The target is an EthD domain-containing protein from Actinomycetes, possibly a single domain of it: MYDIVVIYRRPADPGAFDRYYRETHVPLVLAIPELVEFIWNKVDSTDPDAPYVIARLTYPDAETAGRASNSPEGLTCSADVANFGQAGSVAYGSERQPVAGR

The starting binder is a nanobody, numbered sequentially along its chain: EVQLVESGGGLVQPGGSLRLSCAASGVTFDNNVMGWFRQAPGKGREFVATHSREKNTDRTNYADSVKGRFTISRDNAGNSVYLQMNSLRAEDTAVYYCLFRESSRYNPFESTFYWGQGTQVTVSS

This is the structural model for those sequences.
């Protein structure tokens, strides 16, 4: 499994961010081909420098994640970040390291 | 550092044609995607077409709204991408932005898009 983790900085208007993300961005993410799992978490912190949202997109492997990210649906998602993520965002691809016995 | 320069926009009547060009500099020629998004007033940027290059294999993709009317192509050197727009409609009116993204197996989620300055296309009778 291969995870893409997207970290968003705190926006000027969190309510507008949440509404846009839930109503517009999430449907775009769910249209991405070969996506295995998608979740988004609201960071539980009052620190103004803490991230606001952490999202995780799971794919079968890195090659599939790359192909999906460069699909029309994947590019549309990346371009859509300009509509709600103006405070900043960063993304990392990561290869899952399973832990035995759990 | 990648820089993108668009040209070819203008005013055209419905049913008319335009050809957009985008020249890239500072490009690595391995795996990459070039293409076009557009932005109408008061809306977000919308996917139009892409030309993906991976291991000398090229793929094109189109938004449903432009299929059969628009054709994306890339020159042999791969530094320029073109959008031939035929049978233009009022709803095609927008600023058209060239994009570039490097395709990587080790960082498949792009954290840096390169955008051009945009070129205005206006379809009006």
């Amino acid at each position: 499994m291969y995870d893409i983790v997207v970290i968003y900085r705190r926006p000027a208007d969190p309510g507008a961010f949440d509404r846009y993300y839930r109503e517009t961005h999430v449907p775009l993410v769910l249209a991405i081909p070969e996506l295995v799992e998608f979740i988004w978490n609201k960071v539980d912190s009052t620190d103004p420098d803490a991230p606001y949202v952490i999202a995780r997109l799971t794919y079968p492997d890195a090659e599939t994640a790359g192909r999906a990210s460069n699909s029309p649906e994947g590019l549309t998602c990346s371009a859509d970040v300009a509509n709600f993520g103006q405070a900043g965002s960063v993304a990392y691809g990561s290869e899952r390291q399973p832990v035995a016995g759990r | 550092e990648v820089q993108l320069v668009e040209s070819g926009g203008g005013l055209v009547q419905p049913g008319g044609s335009l050809r957009l060009s985008c020249a890239a500099s500072g490009v690595t020629f391995d795996n990459n995607v070039m293409g076009w998004f557009r932005q109408a007033p008061g809306k977000g940027r919308e996917f139009v077409a892409t030309h993906s290059r991976e291991k000398n294999t090229d793929r094109t993709n189109y938004a449903d709204s432009v299929k059969g009317r628009f054709t994306i192509s890339r020159d042999n050197a791969g530094n320029s991408v073109y959008l031939q727009m035929n049978s233009l409609r009022a709803e095609d009116t927008a600023v058209y932005y060239c994009l570039f993204r490097e395709s990587s197996r080790y960082n498949p989620f792009e954290s840096t898009f390169y955008w051009g300055q945009g070129t205005q296309v206006t379809v009006s009778s």

All structures and binding effects described here are computed, and none is measured.

The first mutant has serine in place of Asn107, methionine in place of Phe109 and tyrosine in place of Phe113, all in the binder's CDR3. Asn107 grazes target Ala91 and Gly93, Phe109 rests on target Ile4, Val6 and Ala91, and Phe113 on target Leu75 and Ser78. The mutant comes out behind in the prediction, leaving the starting design as the baseline. No reliable complex emerges, perhaps because both nonpolar anchors change at once.

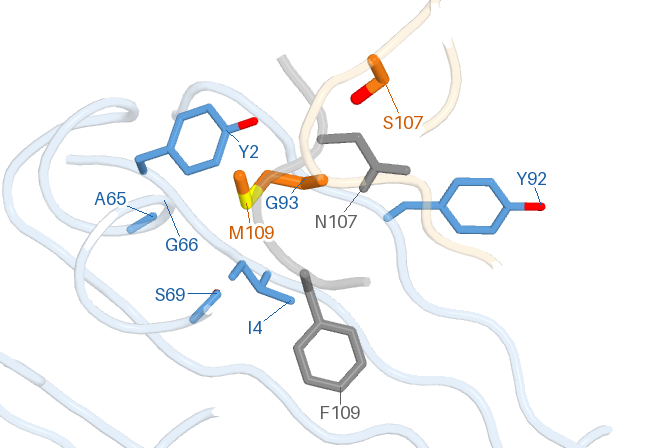
Methionine for Phe109 and serine for Asn107 near target Tyr2, Ile4 and Gly93, with old side chains gray, new ones orange and target residues blue. Each close-up shows one of several predicted models, with close polar atoms joined by dashes; a bond that most other predictions lack is treated as absent in the text.

Next come isoleucine in place of Val33 (CDR1), glutamate in place of Ser52 (CDR2) and asparagine in place of Glu110 (CDR3). Val33 lies against target Asn70, Ser52 only brushes it, and Glu110 has no lasting partner. This mutant outperforms in silico and becomes the baseline. The binder resettles, bringing Phe109 onto target Tyr2 and Gly93. Ile33 keeps the Asn70 contact, while Glu52 hydrogen-bonds to that residue, plausibly helped by its longer reach.

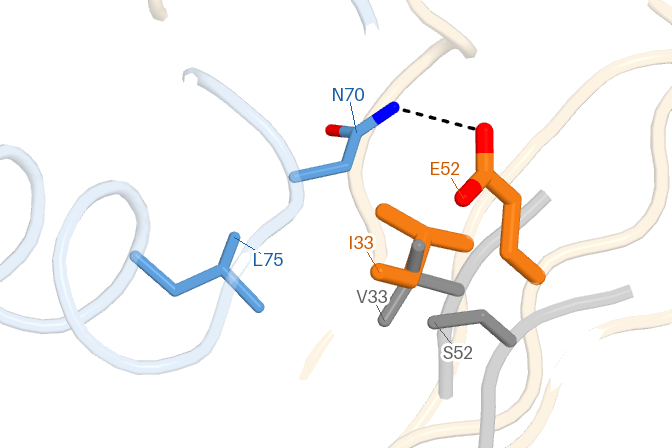
Isoleucine for Val33 and glutamate for Ser52, beside target Asn70 and Leu75.

Leucine in place of Glu52, alanine in place of Arg101 and tyrosine in place of Phe113 alter the Asn70 bond, a hydrogen bond to the target's Ser69 backbone, and contact with target Leu75, Ser78 and Ala79, respectively. The mutant is less likely to bind, by the model, and is dropped. Its placement is uncertain, but neither leucine nor alanine has a side chain that could replace those bonds.

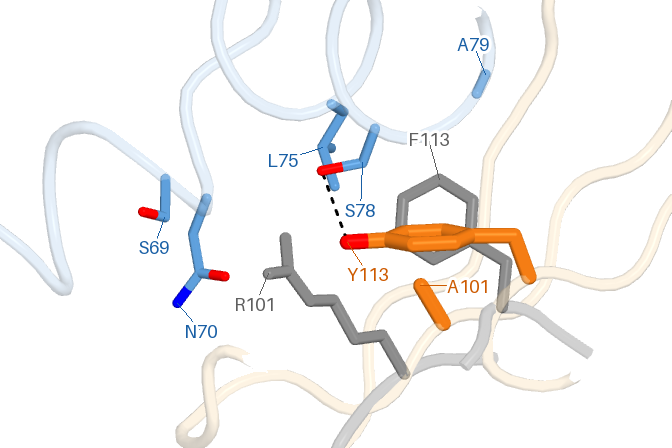
Tyrosine for Phe113 and alanine for Arg101, with target Ser69, Leu75 and Ser78.

Another mutant puts leucine in place of Ile33, serine in place of Thr50 and serine in place of Arg105. Ile33 meets target Asn70, while Thr50 skims target Leu75 and Arg105 skims target Glu63. It scores above the baseline and replaces it. Leu33 reaches both Asn70 and Leu75, and framework Phe47 also meets Leu75. Better burial of this exposed leucine may contribute.

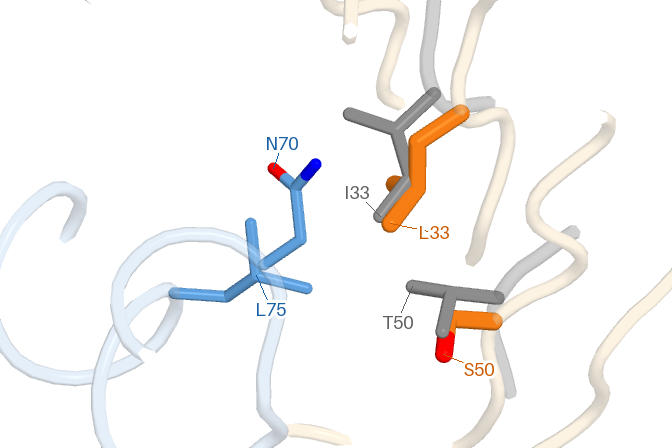
Leucine for Ile33 and serine for Thr50, by target Asn70 and Leu75.

Threonine in place of Ser50, which grazes target Leu75, comes with tyrosine in place of Asp58 and valine in place of Glu102, both off the interface. The set is predicted to diminish binding and is discarded. Thr50 fits closer to Leu75, but binder Arg101 loses its bond to target Ser69 and binder Phe37 leaves target Ala79, possibly outweighing the gain.

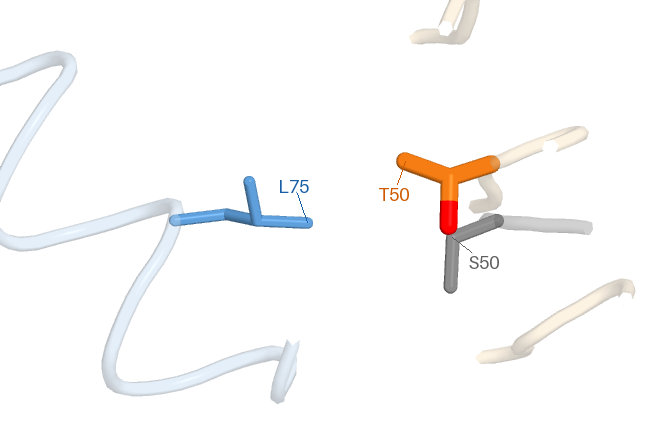
Threonine for Ser50, next to target Leu75.

Isoleucine in place of Leu33, threonine in place of Asn56 and tyrosine in place of Phe109 follow. Leu33 touches target Asn70 and Leu75, Asn56 is free, and Phe109 sits on target Ile4. The prediction is about level, so the baseline stays. Ile33 keeps both partners, suggesting the two isomers serve similarly, while Tyr109 only brushes target Ala91.

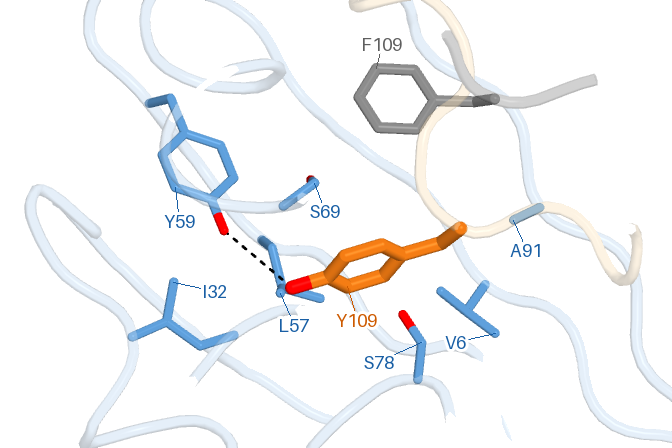
Tyrosine for Phe109, with the old binder overlaid on the new pose, among target Val6, Ser69 and Ala91.

Tyrosine in place of Phe109, over target Ile4, is next combined with glycine in place of Leu33, over target Asn70 and Leu75, and phenylalanine in place of Leu99, at the edge of Leu75. The mutant scores about even with the baseline and is not kept. Tyr109 now spans target Tyr2, Ile4, Ala65, Gly66, Ser69 and Gly93. Gly33 and Phe99 hold nothing, and binder Glu52 leaves Asn70, so gains and losses may cancel.

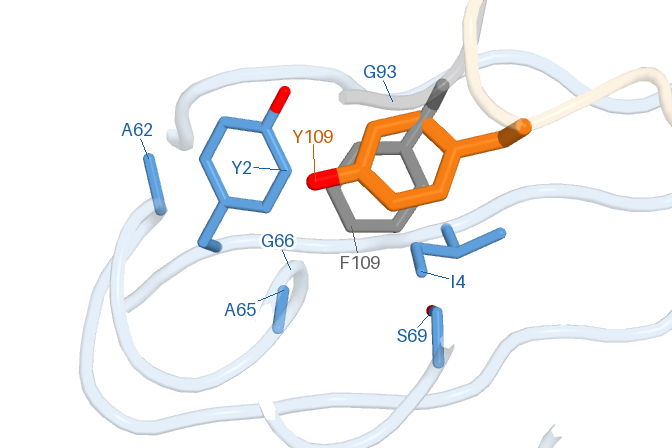
Tyrosine for Phe109, amid target Tyr2, Ile4, Gly66 and Ser69.

Valine in place of Leu33, again at target Asn70 and Leu75, joins tyrosine in place of Asp58 and lysine in place of Ser105, neither of which engages the target. Predicted binding is essentially unchanged, and the baseline stands. Val33 preserves both contacts and the other two remain unpartnered, consistent with the tie.

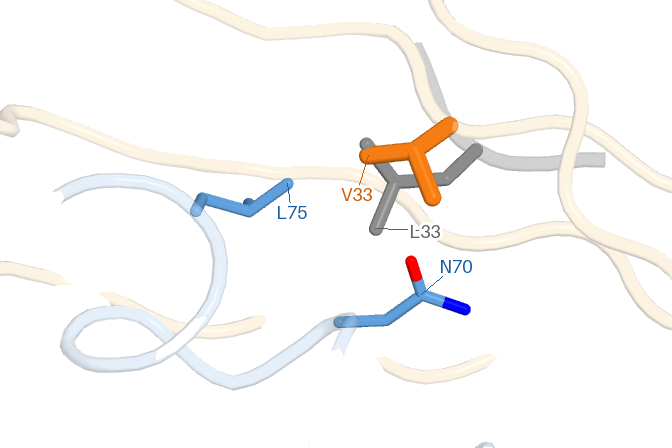
Valine for Leu33, beside target Asn70 and Leu75.

The next mutant has glycine in place of Leu33, arginine in place of Ser50 and histidine in place of Phe109. The first two old residues border target Leu75, and the third covers target Ile4. It falls far behind in the prediction and is rejected. The model cannot place it reliably. Gly33 was tolerated earlier, so suspicion falls on the bulky charge and the polar ring beside nonpolar surfaces.

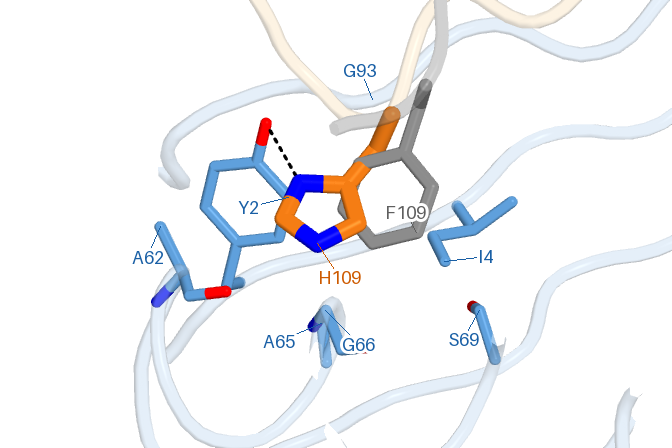
Histidine for Phe109, near target Tyr2, Ile4 and Gly66.

Within CDR3, the following mutant has aspartate in place of Tyr106, tyrosine in place of Phe109 and isoleucine in place of Phe113. Tyr106 is by now unengaged, Phe109 contacts target Ile4, and Phe113 contacts target Ser78. The substitutions are predicted to boost binding and enter the baseline. The binder repositions, with Tyr109 on target Gly93, Ile113 on Ser78 and its Ser104 on target Gly66. These modest changes do not clearly explain the gain.

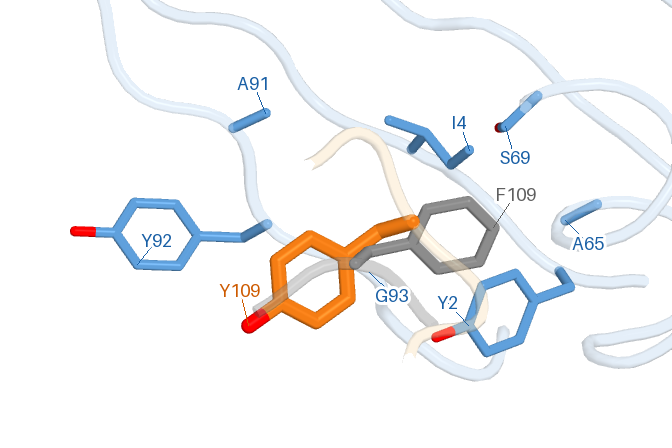
Tyrosine for Phe109, with target Tyr2, Ile4 and Gly93.

Alanine in place of Leu33 and phenylalanine in place of Leu99, both near target Leu75, accompany tyrosine in place of Pro108, which touches target Ala62 and shares a backbone hydrogen bond with target Gly66. This mutant underperforms in silico and is set aside. Phe99 meets Leu75, but Ala33 and binder Phe47 lose it. Tyr108 lies on target Gly93 instead of its old partners, suggesting that proline helped shape the loop.

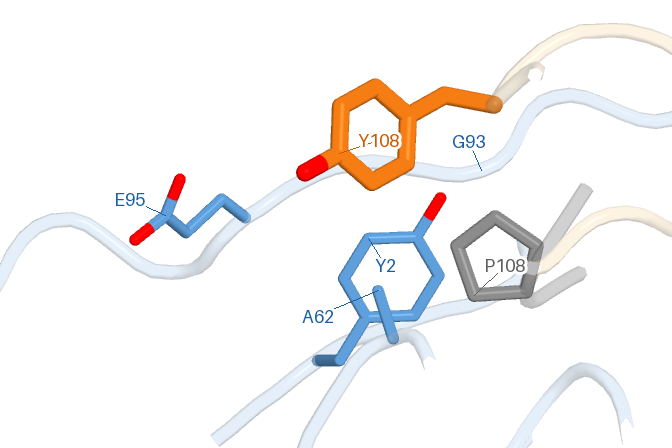
Tyrosine for Pro108, with the old binder overlaid on the new pose, near target Ala62 and Gly93.

Histidine in place of Arg101 comes with threonine in place of Ser104 and threonine in place of Pro108. Arg101 currently hydrogen-bonds to target Ser69, Asn70 and Ser78 and leans on target Leu75, while the other two meet target Gly66. The mutant scores below the baseline, which is retained. His101 keeps the Asn70 bond but not the others, probably lacking arginine's reach, and both threonines disengage.

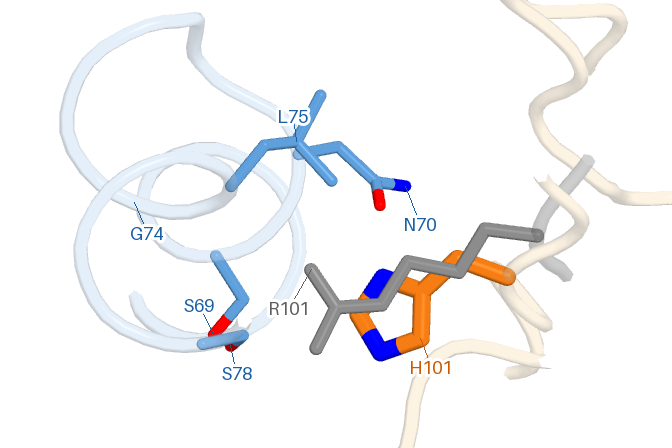
Histidine for Arg101, among target Ser69, Asn70, Leu75 and Ser78.

Next are tyrosine in place of Arg59, which faces the like charge of target Arg67, isoleucine in place of Ser103, which skims target Asn70, and valine in place of Ile113, which rests on target Ser78. The mutant is much less likely to bind, by the model, and is abandoned. The charge pairing disappears, but the shorter Val113 hardly reaches Ser78 and binder Ser104 leaves target Gly66. These losses seem small for such a drop.

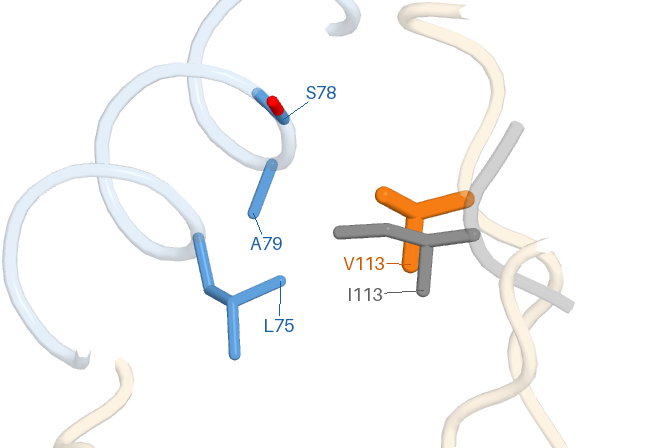
Valine for Ile113, by target Leu75, Ser78 and Ala79.

Valine in place of Ile113, at target Ser78, is then tried with alanine in place of Ser104, at target Gly66, and serine in place of Arg101, the bridge between target Ser69, Asn70, Leu75 and Ser78. The result comes out behind in the prediction, so the baseline holds. Val113 keeps Ser78 this time and Ala104 grazes Gly66. Ser101 retains only the Asn70 bond, a likely cost of its short side chain.

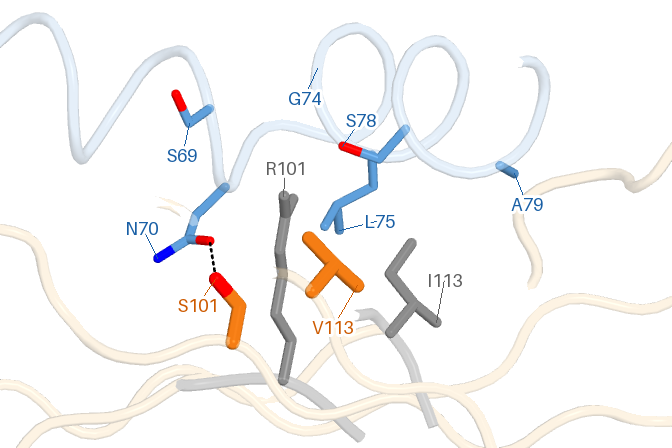
Serine for Arg101 and valine for Ile113, with target Ser69, Asn70 and Ser78.

Another mutant carries isoleucine in place of Leu33, lysine in place of Arg59 and valine in place of Ser111. Leu33 touches target Asn70 and Leu75, Arg59 lies near target Arg67, and Ser111 is unengaged. It outperforms in silico and is adopted as the baseline. The binder reorients: Ile33 keeps Asn70, Leu99 takes up Leu75, Val111 brushes target Ser78, and Asn107 bonds to the target's Ala91 backbone. Lys59, though still positive, no longer sits by Arg67. Reduced repulsion and a better seated CDR3 may both help.

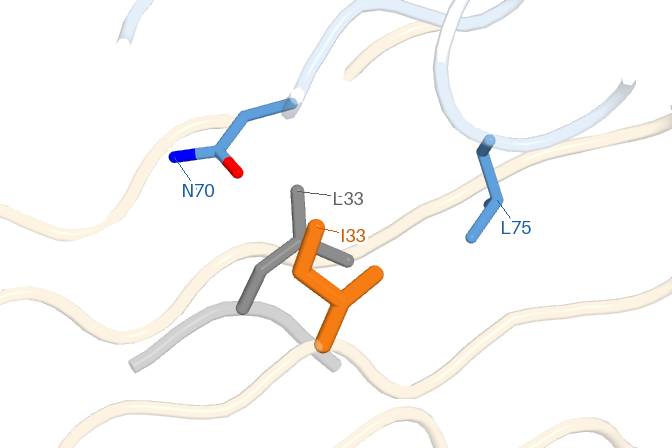
Isoleucine for Leu33, next to target Asn70 and Leu75.

Histidine in place of Ile33, tryptophan in place of Leu99 and tryptophan in place of Asn107 change the residues that meet target Asn70, Leu75, and Ala91 with Tyr92, respectively. They are predicted to diminish binding sharply and are not carried forward. His33 bonds to Asn70, but binder Glu52 loses it. Trp99 stays on Leu75, while Trp107 moves to target Gly66. The larger rings probably force the altered docking.

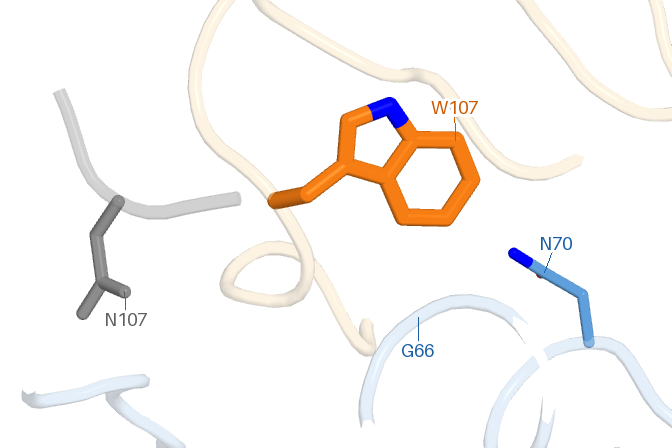
Tryptophan for Asn107, with the old binder overlaid on the new pose, near target Gly66 and Asn70.

The next substitutions are aspartate in place of Glu54, tyrosine in place of Arg101 and tyrosine in place of Ile113. Glu54 grazes target Asn70, Arg101 bonds to it and to target Ser69, and Ile113 covers target Ser78 and Ala79. The mutant scores far below the baseline and is discarded. Tyr101 touches target Leu75 and Ser78 without arginine's bonds, and Tyr113 bonds to the target's Ala82 backbone. Binder Phe47 and Leu99 lose Leu75, suggesting that the rings disturb the fit.

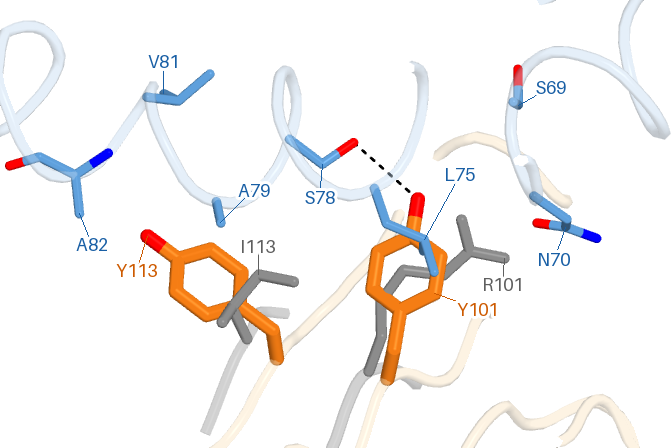
Tyrosine for both Arg101 and Ile113, with target Ser69, Leu75, Ser78 and Ala82.

Isoleucine in place of Leu99, arginine in place of Asn107 and isoleucine in place of Tyr109 follow. Leu99 contacts target Leu75, and Asn107 holds target Ala91 and Tyr92. Tyr109 now lies broadly between the target's strands and helix, bonding to its Gly66 backbone. This mutant underperforms badly in silico, leaving the baseline intact. In the rearranged complex, Ile99 only skims Leu75 and Ile109 keeps just target Tyr2. Arg107 forms a salt bridge with target Glu95, which apparently cannot repay these losses.

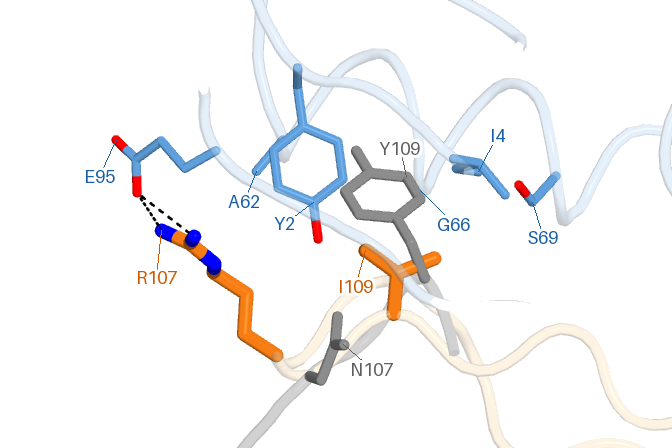
Isoleucine for Tyr109 and arginine for Asn107, with the old binder overlaid on the new pose, near target Tyr2, Gly66 and Glu95.

Asparagine in place of Ser50, valine in place of Leu99 and glutamine in place of Arg101 all alter neighbors of target Leu75, with Arg101 also bonding to target Ser69 and Asn70. The mutant comes out far behind in the prediction and is rejected. No dependable complex forms, though shortening residues 99 and 101 could plausibly weaken both packing and hydrogen bonding.

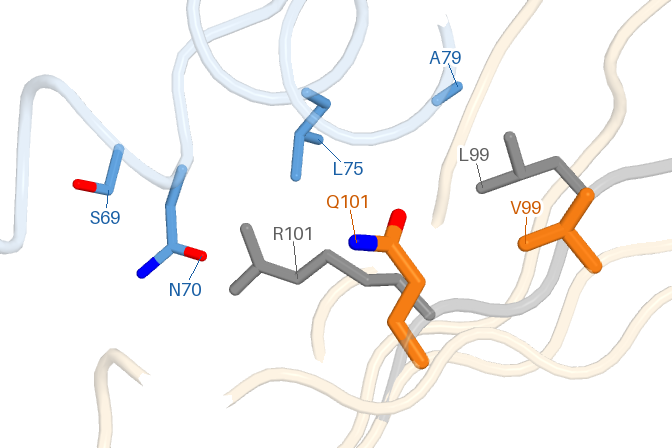
Glutamine for Arg101 and valine for Leu99, by target Ser69, Asn70 and Leu75.

The best design overall is the baseline that gained Ile33, Lys59 and Val111. It also inherits Ser50, Glu52, Ser105, Asp106, Tyr109, Asn110 and Ile113, and scores far above the starting nanobody, with a confidently predicted interface.

Its sequence is: EVQLVESGGGLVQPGGSLRLSCAASGVTFDNNIMGWFRQAPGKGREFVASHEREKNTDKTNYADSVKGRFTISRDNAGNSVYLQMNSLRAEDTAVYYCLFRESSSDNPYNVTIYWGQGTQVTVSS

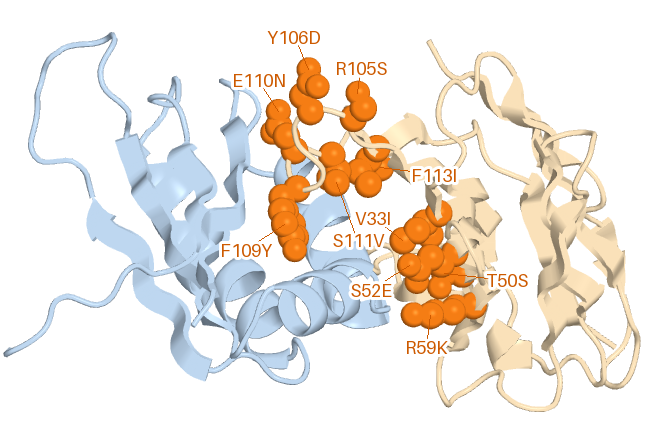
The final complex, with the target pale blue, the binder pale orange and side chains that differ from the start as orange spheres.

The predictions favor nonpolar cover for the target's helical surface from Pro72 to Ala79, supplied by binder Leu99 and Ile113 with framework Phe37, Phe47 and Trp115. Around target Ser69 and Asn70 they favor long hydrogen-bonding side chains, Glu52 and Arg101, beside a medium aliphatic residue at binder position 33. Binder position 109 suits a large aromatic ring, with tyrosine spanning target Ile4, Gly66 and Gly93, flanked by Asn107 and Asn110, which bond to the target's Ala91 backbone.

Because substitutions came in groups, individual preferences remain inferences. Still, the predictions disfavor every mutant that replaces binder Arg101, Asn107 or Pro108, as well as those with methionine, histidine or isoleucine at 109, tyrosine or valine at 113, or anything larger than threonine at 50.